# Reshaping an antibody interface on a bacterial protein

The target is an extracellular bacterial protein, or possibly one domain of it. The binder is an antibody Fv, numbered sequentially along each chain.

Target: MDEELAMEEAMNNPLEGKELKGKNTDPRWPAADGWEKRARNINGNEIHYQYNPRTGQIDDVKFKE

Starting design: VH: QVQLVQSGAEVKKPGSSVKVSCKASGGSISKSALSWVRQAPGQGLEWMGWIIPAYGETNYAQKFQGRVIITADESSNTAYMELNSLKSEDTAVYYCAKTGVFVTRSSSRGNPSHFSIWGQGTMVTVSS VL: DIVLTQTPLSLPVSLGDQASISCRSSQSLLDSNGNTYLHWYLQKPGQSPKLLIYKVSNRASGVPDRFSGSGSGTDFTLKISRVEAEDLGVYFCSQTTGPGIWTFGAGTKLELK

The site combines loops, strands and short helical stretches. Initially, the heavy chain gathers around the target's P53–R54–T55 loop and reaches its E36, M11 and L15, while the light chain meets target Q57. All structures and effects here are model predictions, untested by experiment.

## 1. Heavy-chain T99V and T104H, light-chain Y37R

This variant is predicted to lose affinity against the starting design, which remains the current lead. Heavy-chain T99 hydrogen-bonds to the target's T55 backbone, light-chain Y37 bonds to target Q57, and heavy-chain T104 grazes target I58. Valine lacks threonine's hydroxyl, a plausible cost, but no reliable pose emerges and the three changes cannot be separated.

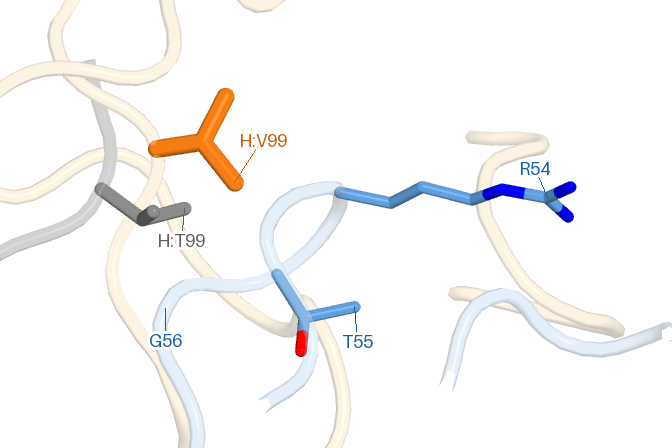
Heavy-chain T99V overlaid on the earlier pose near target R54, T55 and G56, with the old side chain gray, the new orange and target residues blue. Throughout, dashed lines are the polar contacts of just the one model drawn; the discussion ignores those that don't recur across predictions.

## 2. Heavy-chain A33G, Y55D and T104S

The computed verdict is detrimental. Heavy-chain A33 makes a backbone hydrogen bond with target P53, and heavy-chain Y55 bonds to target E36. Glycine may loosen the first contact, while aspartate would face a like charge at the second. With the pose uncertain, both are inferences.

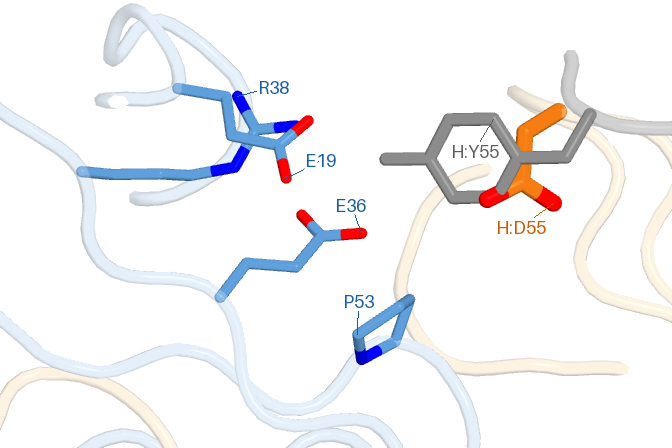
Heavy-chain Y55D overlaid on the earlier pose near target E36, R38 and P53.

## 3. Heavy-chain Y55R

According to the prediction, this variant binds worse than the current lead. Arginine could pair with target E36, but it gives up the tyrosine ring that rests against E36 and P53, and no dependable pose results. Complementary charge alone is evidently insufficient.

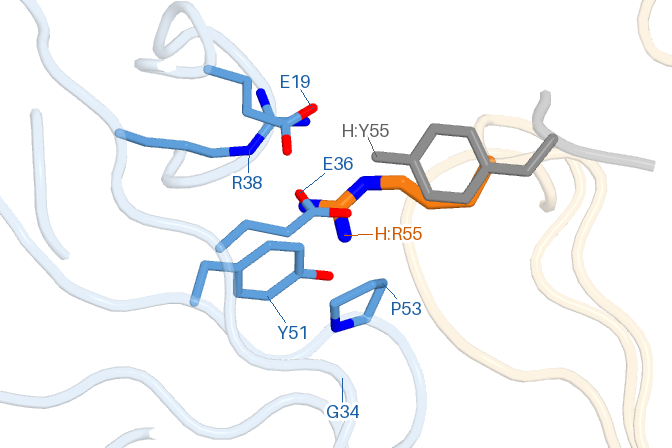
Heavy-chain Y55R overlaid on the earlier pose near target E36, R38 and P53.

## 4. Heavy-chain Y55K and R109Y, light-chain W102Y

Predicted binding strength rises, and this variant becomes the current lead. Heavy-chain K55 forms a salt bridge with target E36; perhaps lysine's compact tip fits where arginine's does not. Light-chain Y102 hydrogen-bonds to the target's R54 backbone, which tryptophan only brushed, and heavy-chain Y109 just reaches target M11.

Elsewhere in the heavy chain, S32 settles against target P53, V103 makes a backbone bond to target N12, and R105 pairs with target E8. No single change can claim the gain.

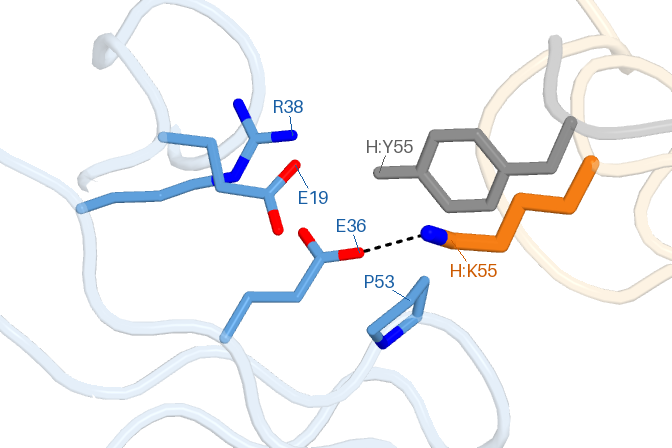
Heavy-chain Y55K near target E36, R38 and P53.

## 5. Heavy-chain S113A, light-chain N33D and Y102L

The model expects a large loss of affinity. Two hydroxyls disappear: heavy-chain S113's, bonded to target Q57, and light-chain Y102's, bonded to the target's R54 backbone. Light-chain N33, lying against target R28 and W29, also becomes charged. Any of these could contribute, and the pose is unresolved.

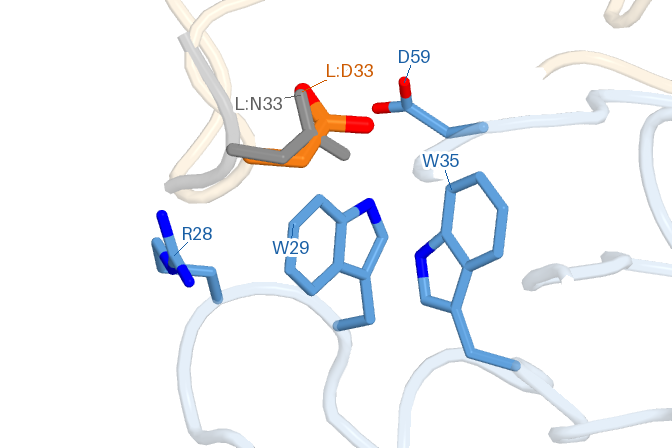
Light-chain N33D overlaid on the earlier pose near target R28, W29 and D59.

## 6. Heavy-chain A33T and G110R, light-chain G100E

The predicted effect is strongly detrimental, with no trustworthy pose. All three changes enlarge small residues: heavy-chain A33 sits against target P53 and R54, heavy-chain G110 skims target M11, and light-chain G100 skims target R54 and T55. Crowding or altered loop geometry seems likely.

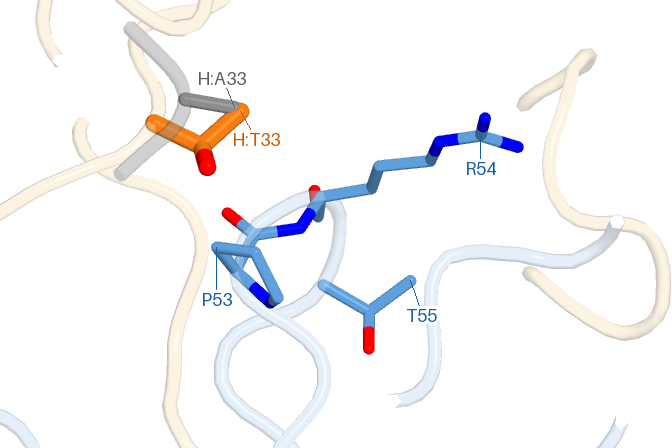
Heavy-chain A33T overlaid on the earlier pose near target P53, R54 and T55.

## 7. Heavy-chain S32Y

This variant is modelled to bind less well than the current lead. The serine, in CDR-H1, nestles against target P53. No convincing pose is found with tyrosine, suggesting too little room for a ring.

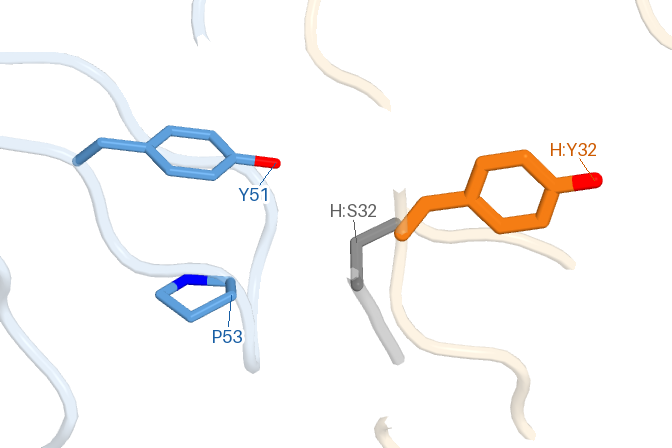
Heavy-chain S32Y overlaid on the earlier pose near target Y51 and P53.

## 8. Light-chain T96N

Binding appears stronger in the model, making this the current lead. Threonine in CDR-L3 hardly reaches target T55, whereas asparagine rests against it. The closer fit may explain the gain, although the heavy chain loses contacts from T99, N111 and S113 to target T55, I58 and Q57, respectively.

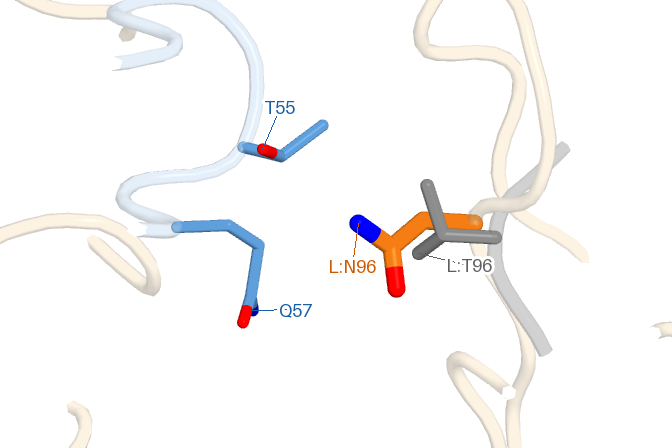
Light-chain T96N near target T55 and Q57.

## 9. Heavy-chain I52D and F102Q, light-chain N96S

Predicted affinity falls sharply, and the pose becomes uncertain. Heavy-chain I52 covers target P53 and R54, heavy-chain F102 lies on target G56, and light-chain N96 meets target T55. Making two hydrophobic side chains polar and shortening the third probably strips packing from this stretch.

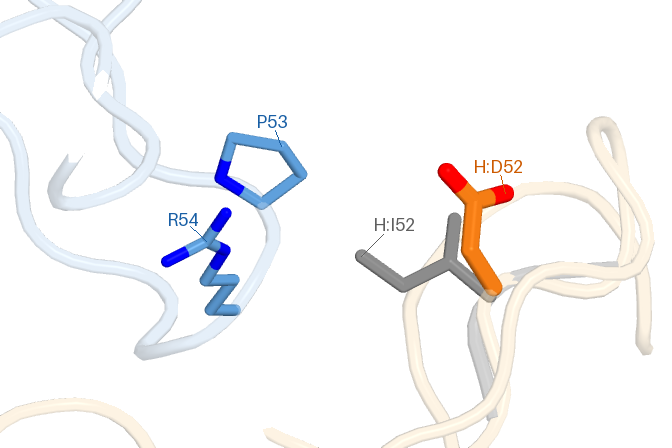
Heavy-chain I52D overlaid on the earlier pose near target P53 and R54.

## 10. Heavy-chain F115Q

The computed verdict is beneficial, and this becomes the current lead. Neither side chain makes a persistent target contact, so the contacts do not explain the gain. An indirect effect on CDR-H3's shape is possible.

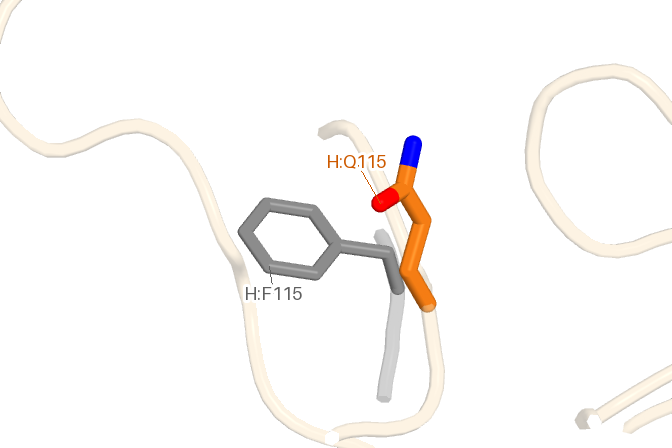
Heavy-chain F115Q, with no target residue close enough to draw.

## 11. Heavy-chain R105Q

The prediction has this variant binding about as well as the current lead, which is retained. By now the arginine only grazes target N12 and N13, with no steady salt bridge to E8. Glutamine makes no lasting contact, but there seems little to lose.

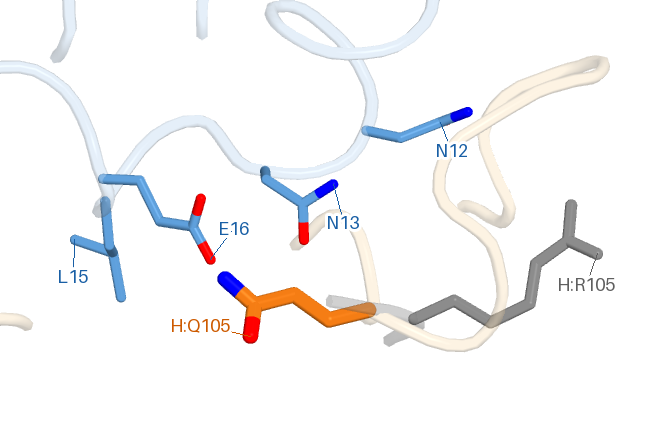
Heavy-chain R105Q near target N12, N13, L15 and E16.

## 12. Heavy-chain V103N and S113K, light-chain D31N

Computed binding strength is roughly level with the current lead, so nothing is carried forward. Light-chain D31N removes a like-charge encounter with target D33, but heavy-chain V103N loses its packing on target N12. These effects may cancel. Heavy-chain position 113 grazes target N12 either way.

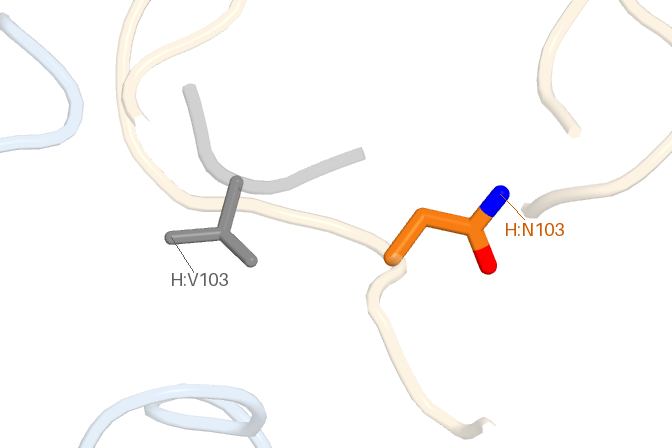
Heavy-chain V103N, with the old binder overlaid on the new pose and no target residue close enough to draw.

## 13. Heavy-chain V103P and S106T, light-chain K55P

This variant is expected to lose affinity. The pose shifts: heavy-chain P103 lies on target I58 instead of N12, and heavy-chain F102 gains backbone bonds to target G56 and I58. Heavy-chain 106 and light-chain 55 lose their faint contacts. Light-chain S32 and N33 also release target R28, which may outweigh the gains.

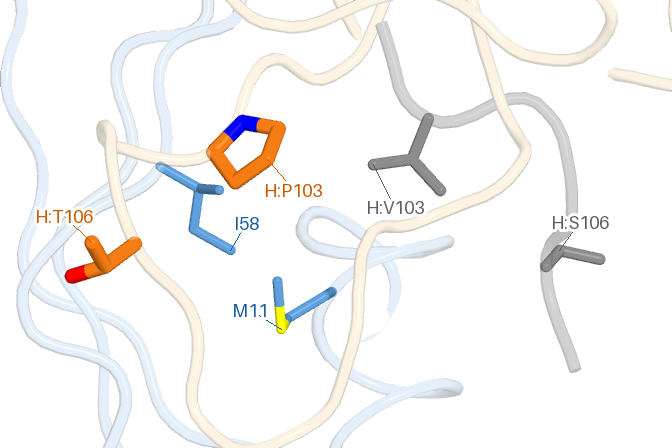
Heavy-chain V103P and S106T near target M11 and I58, with the old binder overlaid on the new pose.

## 14. Heavy-chain G110Y, light-chain P99L and Y102L

The modelled effect is unfavorable. Heavy-chain G110's backbone bonds to target E8 and N12 vanish, as do the hydrogen bonds from light-chain P99 and Y102 to target R54. Light-chain L99 offers only glancing contacts, and new packing of heavy-chain K55 on target P53 apparently cannot compensate.

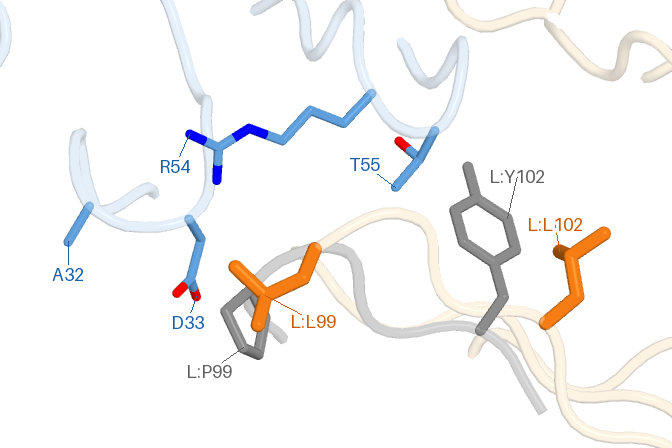
Light-chain P99L and Y102L near target D33, R54 and T55.

## 15. Heavy-chain V103N, Y109N and S113K

This variant is predicted to bind better and becomes the current lead. Heavy-chain N103 leaves valine's spot on target N12 to lie against target N13, L15 and E16, hydrogen-bonding to E16 and the L15 backbone. Heavy-chain N109 gives up tyrosine's contact with target L5, and heavy-chain K113 stays peripheral.

The same asparagine at 103 found no partner in variant 12. Adding Y109N, or keeping light-chain D31, may let the loop position it.

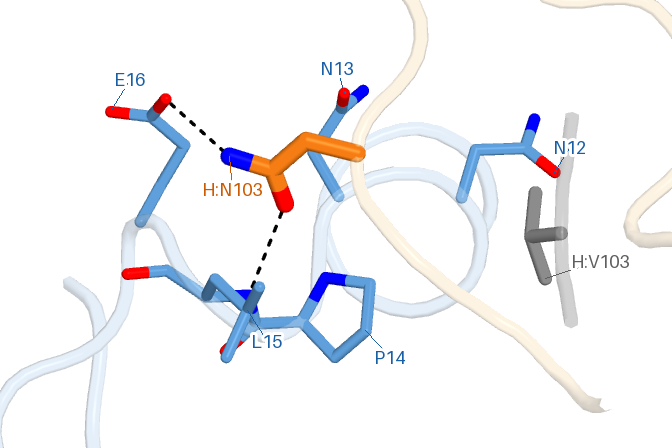
Heavy-chain V103N near target N13, L15 and E16, with the old binder overlaid on the new pose.

## 16. Heavy-chain N103M

Predicted binding is weaker than for the current lead. Methionine cannot reproduce the amide's hydrogen bonds to target L15 and E16, and merely brushes target N12. This lone change suggests that those polar contacts matter in this loop arrangement.

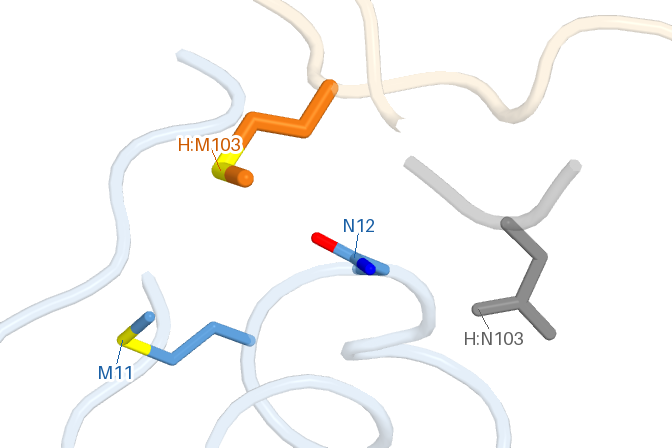
Heavy-chain N103M near target M11 and N12, with the old binder overlaid on the new pose.

## The final design

Variant 15 is the best overall, with a confidently modelled interface and far better predicted binding than the start. It carries heavy-chain Y55K, V103N, R109N, S113K and F115Q, plus light-chain T96N and W102Y.

Final design: VH: QVQLVQSGAEVKKPGSSVKVSCKASGGSISKSALSWVRQAPGQGLEWMGWIIPAKGETNYAQKFQGRVIITADESSNTAYMELNSLKSEDTAVYYCAKTGVFNTRSSSNGNPKHQSIWGQGTMVTVSS VL: DIVLTQTPLSLPVSLGDQASISCRSSQSLLDSNGNTYLHWYLQKPGQSPKLLIYKVSNRASGVPDRFSGSGSGTDFTLKISRVEAEDLGVYFCSQNTGPGIYTFGAGTKLELK

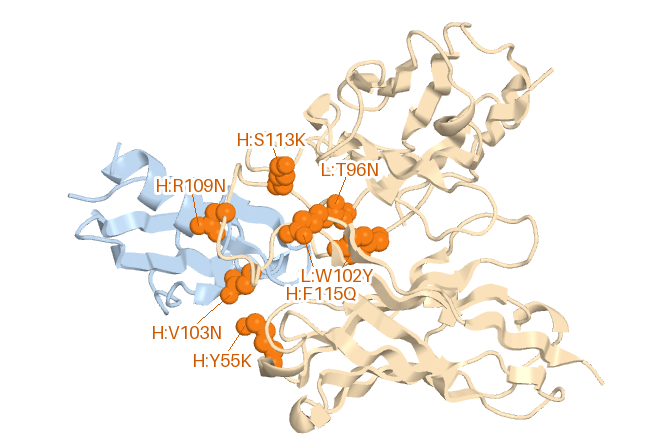
The final complex, target pale blue and binder pale orange, with side chains that differ from the start as orange spheres.

## What this target wants

The predictions favor a close fit around the target's P53–R54–T55 loop. The heavy chain supplies small residues at 32 and 33, hydrophobic W50 and I52, and E57 to pair with target R54. The light chain adds N96 against target T55, with P99 and Y102 hydrogen-bonding to target R54.

On the flanks, they favor heavy-chain K55 opposite target E36, heavy-chain V101 on target N12 and P14, and a well-positioned amide at heavy-chain 103 for target L15 and E16. Light-chain S32 and N33 hold target R28, and light-chain Y37 covers target W35 and Q57. Away from the contacts, glutamine is preferred to phenylalanine at heavy-chain 115.

Single changes argue against tyrosine at heavy-chain 32, arginine at 55 and methionine at 103. More tentatively, the combined changes argue against enlarging the loop glycines, removing light-chain Y102's hydroxyl, or making the hydrophobic cover over target P53 and R54 polar.